A face made mostly of β-strands poses a mixed chemical problem: a binder has to cover exposed aliphatic and aromatic side chains while accommodating the charged groups among them. Here that face belongs to a SnoaL-like domain-containing protein from Rhodococcus, and the binder is a 66-residue minibinder that lays two helices across it. Every structure and every verdict on binding below comes from computation, not measurement.

The target: MTSPTAAAAKNAETIRAFADGQNNIDRQAIEALLTEDATFYPGARDALFEGREAFLDALLGWLNNHEDGRFKILTEIYTDDEAVNEWRFVAKTKDGADVDTHGIDYFKLRDGKILSKSSFRKV

The starting binder: SRVEQMKKLIRLVIDVYKEKKDKGEDTDPVTSIIKVVLVFYGKVDEEDDDEELKELFKELEEMAKQ

Folding the sequences together gives this model.
Amino acid sequence: MTSPTAAAAKNAETIRAFADGQNNIDRQAIEALLTEDATFYPGARDALFEGREAFLDALLGWLNNHEDGRFKILTEIYTDDEAVNEWRFVAKTKDGADVDTHGIDYFKLRDGKILSKSSFRKV
Amino acid sequence: SRVEQMKKLIRLVIDVYKEKKDKGEDTDPVTSIIKVVLVFYGKVDEEDDDEELKELFKELEEMAKQ
Repeated sequence: MTSPTAAAAKNAETIRAFADGQNNIDRQAIEALLTEDATFYPGARDALFEGREAFLDALLGWLNNHEDGRFKILTEIYTDDEAVNEWRFVAKTKDGADVDTHGIDYFKLRDGKILSKSSFRKV
Repeated sequence: SRVEQMKKLIRLVIDVYKEKKDKGEDTDPVTSIIKVVLVFYGKVDEEDDDEELKELFKELEEMAKQ
């Protein structure tokens, strides 16, 4: 396996920090990793959230609708301006029911920050 | 749109697979992602009329047979 470029290494750092931010529900940490014009496709049909604040509100709202939620990154790919995470999300509903879903995130990055996040999960 | 984002995902996966194969590198991580994409989204896209997406799925299916 060849060594990653400096850009790809920076993007991997960003995406891994983003994953940690999600697992810690750390709005400030996630905010620092997004471009101001970041977009979020959460995976439900054609839903789209444009801009860093809308991105954060949608993502954190979804995370906070769960108990003990945790993303486990299974496979990752990163390039000079794109990244892919295969993930498993394990949590409980507010009523204590188990959640265990499998999905993929596609990211576009600009200057080491997330420009877009597109989620694809089993329906 | 979701379809446009899925096409971007698939194009990237195909490119990375081809690059690793050309260099004799391990393709197993990319194949894992390919299988997930084929299982999860092939069924969802049965009603989609996007011709480029159909061609991309066909290419992905051929790669999964490698």

Each mutant carries one swap and is compared with the incumbent, the best design so far.

The first mutant changes Pro29 to Leu in the binder's helix 2, where proline only grazes the target's Thr75. The predicted effect is negative. No reliable pose emerges, so any explanation is tentative, but proline may help shape this part of the helix.

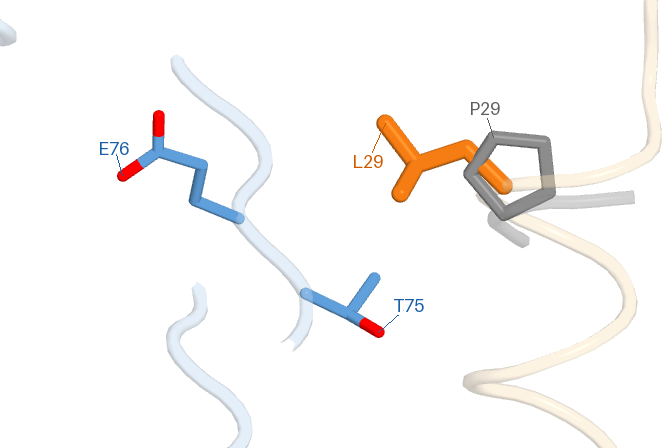
Pro29 to Leu near the target's Thr75 and Glu76, with the old side chain gray, the new one orange and target residues blue. These views use one predicted model apiece and draw its polar contacts as dashes; a bond that most other predictions lack is treated as absent in the text.

Farther along helix 2, Lys43 to Gln replaces a side chain with no steady target contact. The swap is computed to be highly favorable. Glutamine hydrogen-bonds to the backbone of the target's Arg121 and Val123 and rests against Lys122 and Val123, while the binder's Ile33 gains contact with Ile104, and its Val36 with Lys122. A neutral amide probably suits this positively charged tail better than another cation. This mutant becomes the incumbent.

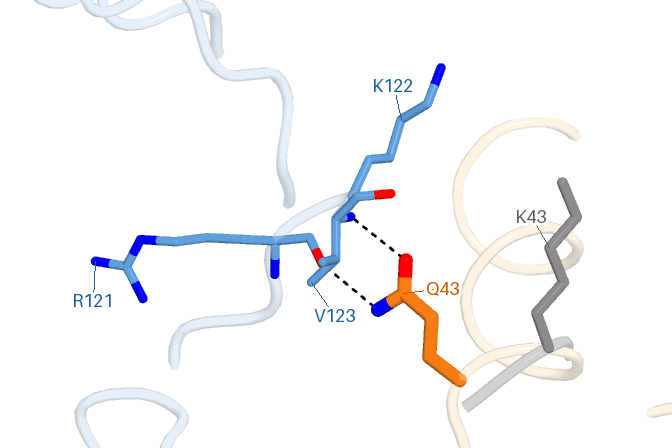
Lys43 to Gln by the target's Arg121, Lys122 and Val123, with the old binder laid onto the new pose.

In helix 1, Gln5 to Glu alters a residue that lies against the target's Tyr41 and Ser118 and hydrogen-bonds to the serine. This is predicted to be tolerated, with no real gain. Glutamate keeps those contacts, presumably because it has the same shape and also accepts hydrogen bonds. Gln5 stays.

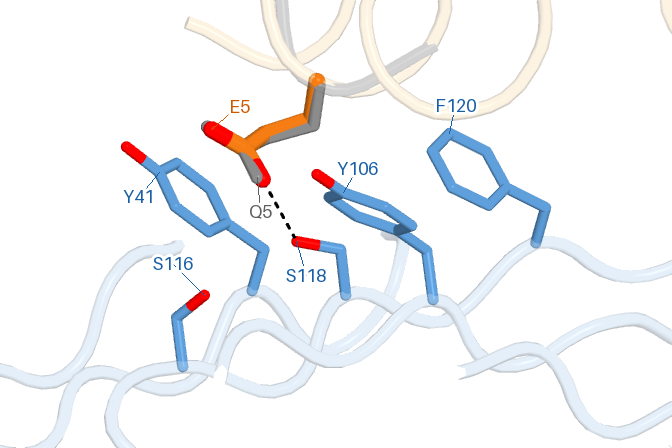
Gln5 to Glu among the target's Tyr41, Tyr106, Ser116, Ser118 and Phe120.

Gln43 to Arg exchanges the amide that grips the backbone of the target's tail. The change is predicted to be severely damaging. Arginine merely brushes Lys122, and the binder's Ser32, Ile33 and Val36 also lose contacts, although its Glu25 reaches the target's Thr2. Like the original lysine, a long cation seems poorly matched to this basic stretch.

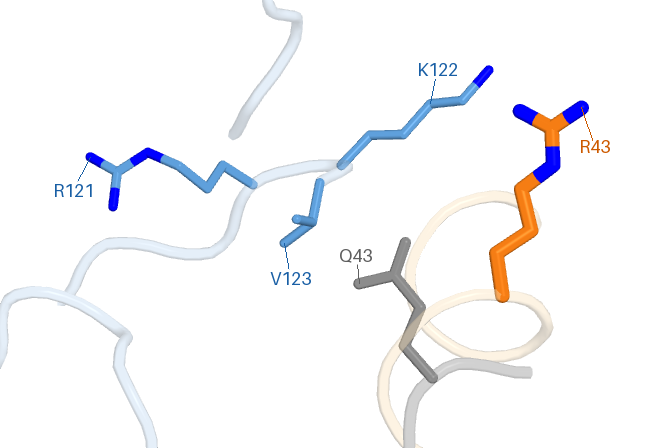
Gln43 to Arg beside the target's Arg121, Lys122 and Val123.

Leu9 to Met concerns a helix 1 residue nestled among the target's Val84, Ile104, Tyr106 and Phe120. It is predicted to be harmless, but brings no advantage, so leucine is kept. Methionine loses Val84 and retains the rest, suggesting that a flexible hydrophobe of similar size can serve here.

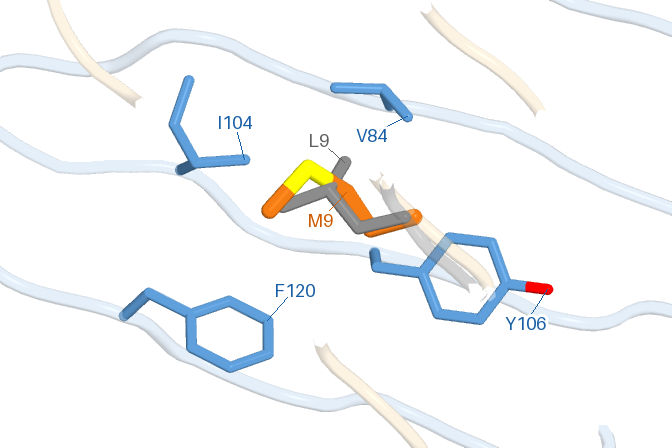
Leu9 to Met amid the target's Val84, Ile104, Tyr106 and Phe120.

In the loop after helix 2, Glu47 to Tyr replaces a salt-bridge partner of the target's Arg45. The predicted effect is neutral, and the incumbent stands. Tyrosine just skims Phe120, while the binder's Arg2 leaves Phe120 for the target's Asp46. This particular salt bridge appears dispensable.

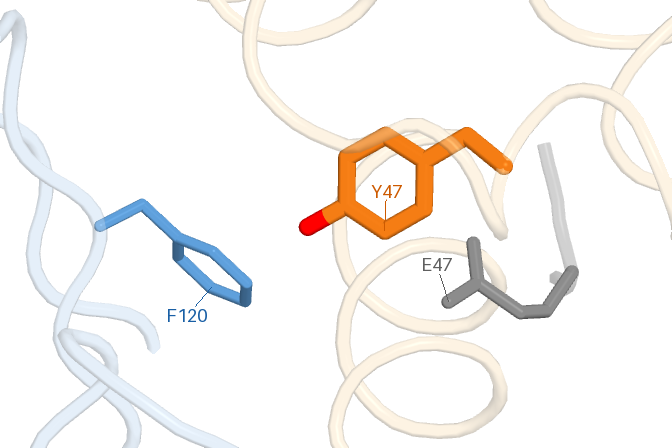
Glu47 to Tyr near the target's Phe120, with the old binder laid onto the new pose.

Lys8 to Phe changes a helix 1 residue that leans on the target's Tyr106. The result is computed to be very unfavorable. Phenylalanine finds no stable partner, and the binder's Ser32, Ile33 and Gln43 all lose contacts. A rigid ring may be unable to lie along Tyr106 as the flexible lysine does.

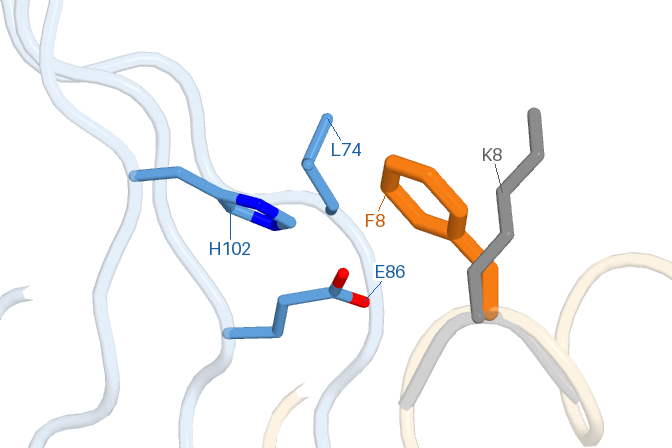
Lys8 to Phe with the target's Leu74, Glu86 and His102, the old binder laid onto the new pose.

Met6 to Phe, also in helix 1, replaces a side chain touching the target's Phe120. This swap is predicted to be harmful. The ring still meets Phe120, but the binder's Arg2 no longer does, and in helix 2 Ile33 loses Ile104 while Val36 trades Lys122 for His102. The extra bulk may displace neighboring contacts.

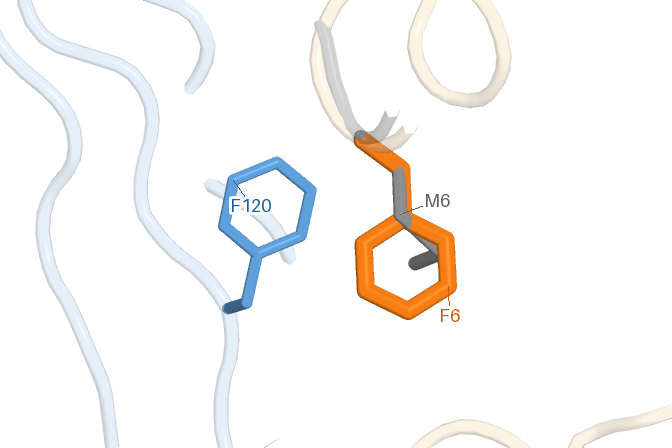
Met6 to Phe against the target's Phe120.

Ser32 to Gly removes the helix 2 hydroxyl that hydrogen-bonds to the target's Glu86. The predicted effect is negative. Glycine makes no lasting contact, and the adjacent Ile33 loses the target's Val84 and Ile104. Both the missing bond and glycine's tendency to loosen helices could contribute.

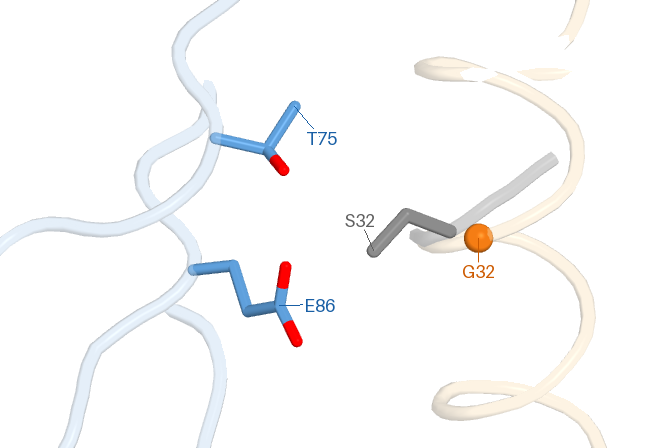
Ser32 to Gly near the target's Thr75 and Glu86.

A turn later, Val36 to Asn alters a residue in contact with the target's Glu86, Ile104 and Lys122. It is computed to be unfavorable. Asparagine hydrogen-bonds to Glu86 and Lys122 but gives up Ile104, as does the binder's Ile33, and Gln43 loses its bond to Val123. New hydrogen bonds apparently do not repay the lost hydrophobic cover.

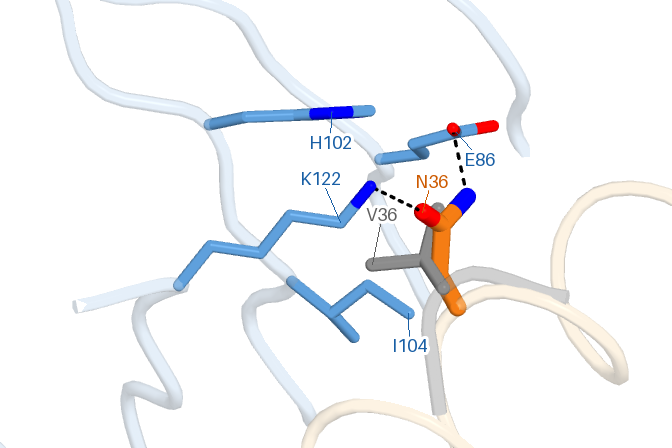
Val36 to Asn among the target's Glu86, His102, Ile104 and Lys122.

Lys8 to Tyr returns to the lysine lying along the target's Tyr106. The swap is predicted to be highly damaging. Tyrosine touches both Tyr106 and Lys108, yet the binder's distant Gln43 loses its contact with Lys122 and its bond to Val123. Local contacts do not explain the drop, though both aromatic swaps remove a positive charge and flexibility that may matter.

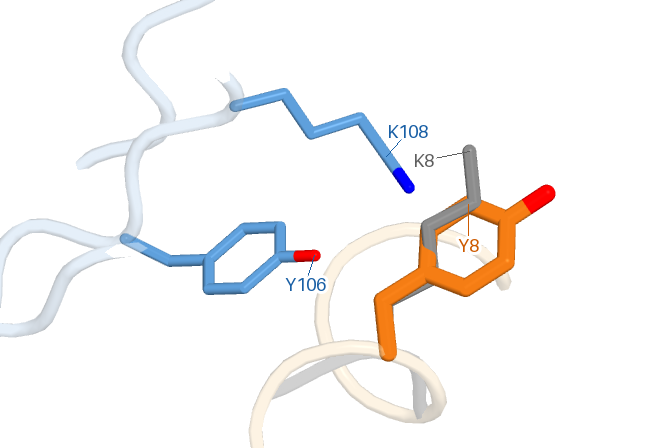
Lys8 to Tyr beside the target's Tyr106 and Lys108.

Leu9 to Phe puts a ring where leucine meets the target's Val84, Ile104, Tyr106 and Phe120. The predicted effect is strongly negative. The complex has no trustworthy pose, so we can only suspect that a space accepting leucine or methionine is too tight for phenylalanine.

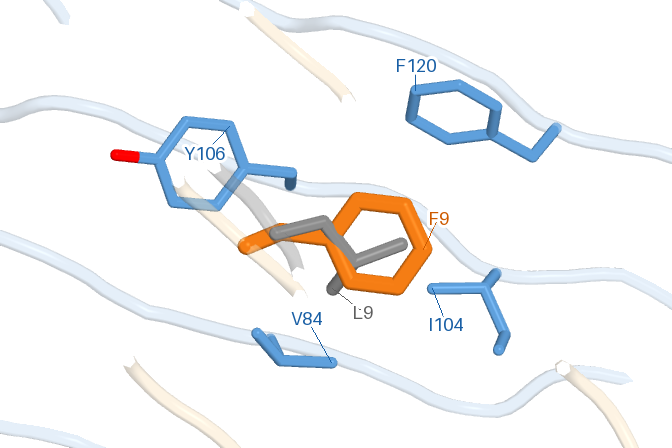
Leu9 to Phe amid the target's Val84, Ile104, Tyr106 and Phe120.

Pro29 to Phe revisits the proline at the edge of the target's Thr75. This is predicted to be harmful. The ring reaches Thr75 and Ile77, while the binder's Gln43 slips off Lys122. Taken with the leucine mutant, this suggests that proline's compact shape is worth more than added contact.

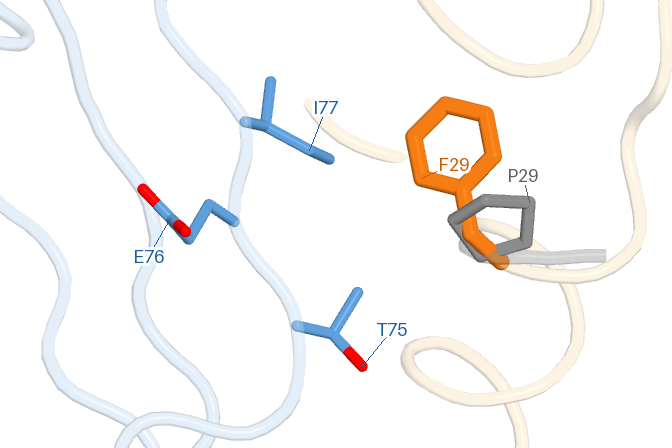
Pro29 to Phe near the target's Thr75, Glu76 and Ile77.

Glu47 to Phe again replaces the loop carboxylate paired with the target's Arg45. It is computed to be unfavorable. Phenylalanine holds no steady contact, the binder's Arg2 loses Phe120, and its Phe40 loses Ile104 and Lys122, despite new contacts for Val36 and Glu46. Tyrosine also forfeits the salt bridge without a penalty, so the cost may come from leaving a wholly nonpolar ring exposed.

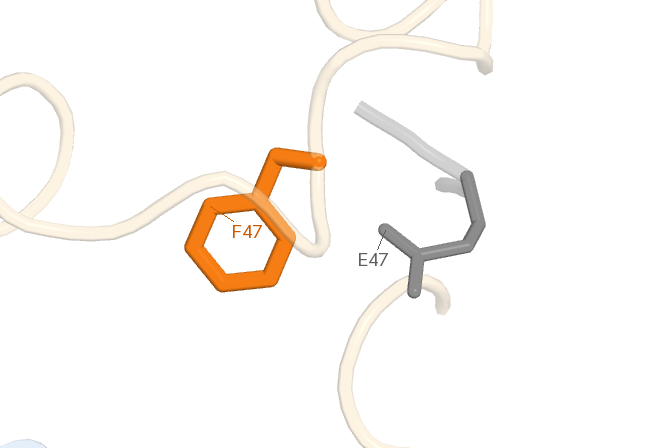
Glu47 to Phe with the old binder laid onto the new pose and no target residue close enough to draw.

At the start of helix 1, Arg2 to Tyr changes a residue that hydrogen-bonds to the backbone of the target's Gly43 and touches Arg45 and Phe120. The swap is predicted to be advantageous. Tyrosine gives up the hydrogen bond but lies against Gly43, Arg45 and Phe120. Its ring probably covers this patch well while removing a positive charge beside Arg45. This mutant is the new incumbent.

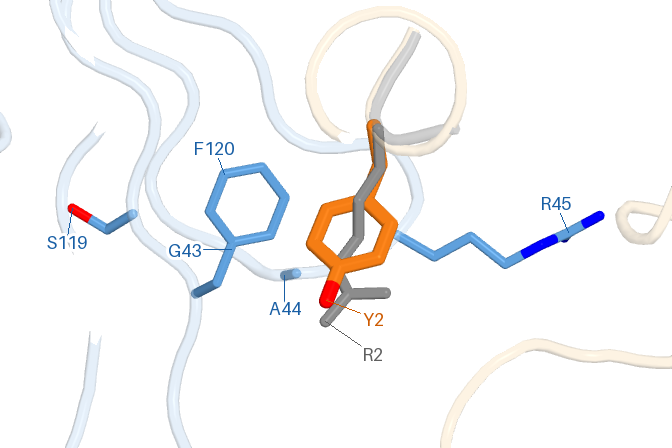
Arg2 to Tyr by the target's Gly43, Ala44, Arg45, Ser119 and Phe120.

Met6 to Phe is now tried alongside Tyr2, with methionine still touching the target's Phe120. Once more it is predicted to be damaging. The ring keeps Phe120, but the binder's Tyr2 and Glu47 both lose Arg45. In either background, the bulkier residue seems to disturb position 2, a helical turn away.

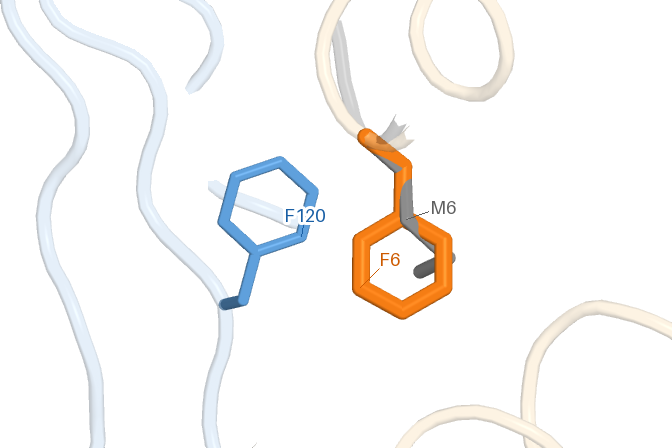
Met6 to Phe next to the target's Phe120, in the Tyr2 background.

Gln5 to Glu is also repeated, at the residue that touches the target's Tyr41 and hydrogen-bonds to Ser118. The predicted effect is negligible, and glutamine remains. Glutamate preserves these contacts, and the binder's Glu25 and Phe40 pick up Thr2 and Gly103 without evident benefit. Shape and hydrogen bonding seem to count for more than charge here.

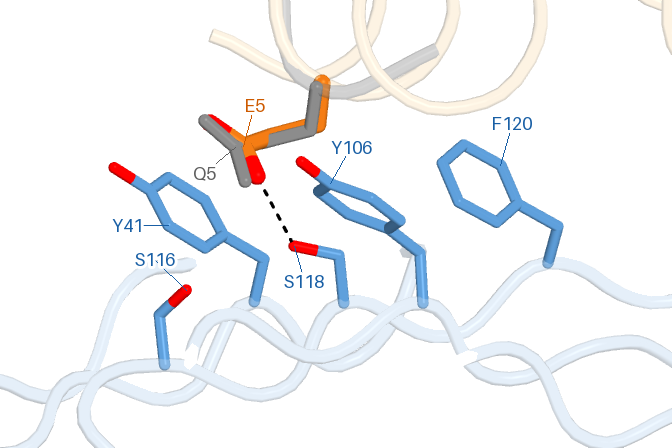
Gln5 to Glu in the Tyr2 background, among the target's Tyr41, Tyr106, Ser116, Ser118 and Phe120.

The best design overall carries Lys43 to Gln and Arg2 to Tyr. Its interface is modelled with confidence, and it is predicted to bind far better than the starting binder.

Its sequence: SYVEQMKKLIRLVIDVYKEKKDKGEDTDPVTSIIKVVLVFYGQVDEEDDDEELKELFKELEEMAKQ

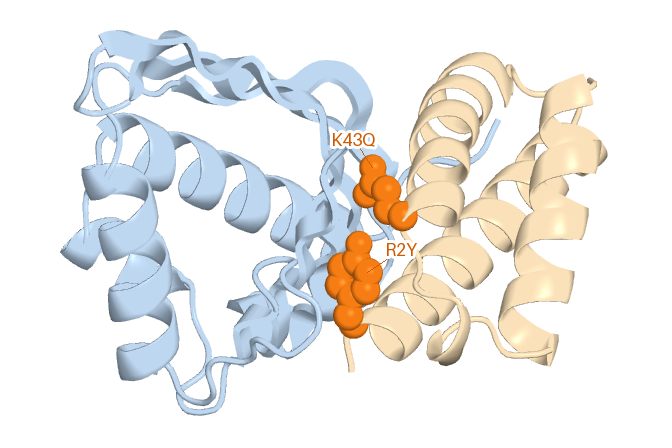
The final complex, with the target pale blue, the binder pale orange and the side chains that differ from the start as orange spheres.

The predictions favor a binder that covers the target's Ile104, Tyr106 and Phe120 with modestly sized hydrophobes: leucine or methionine at binder position 9, methionine at 6 and valine at 36, supported by the unvaried Ile33 and Phe40. At the positively charged edges, they favor neutral residues, with glutamine at 43 bonding to the backbone of the target's tail and tyrosine at 2 lying against Gly43, Arg45 and Phe120. They also favor keeping the binder's Lys8 along Tyr106, Ser32 near Glu86, Pro29 in place, and glutamine or glutamate at 5 for Ser118. Loop position 47 accepts glutamate or tyrosine.

The choices to avoid, by these predictions, are a long cation at 43, aromatic rings at 6, 8 and 9, large hydrophobes at 29, glycine at 32, asparagine at 36 and phenylalanine at 47.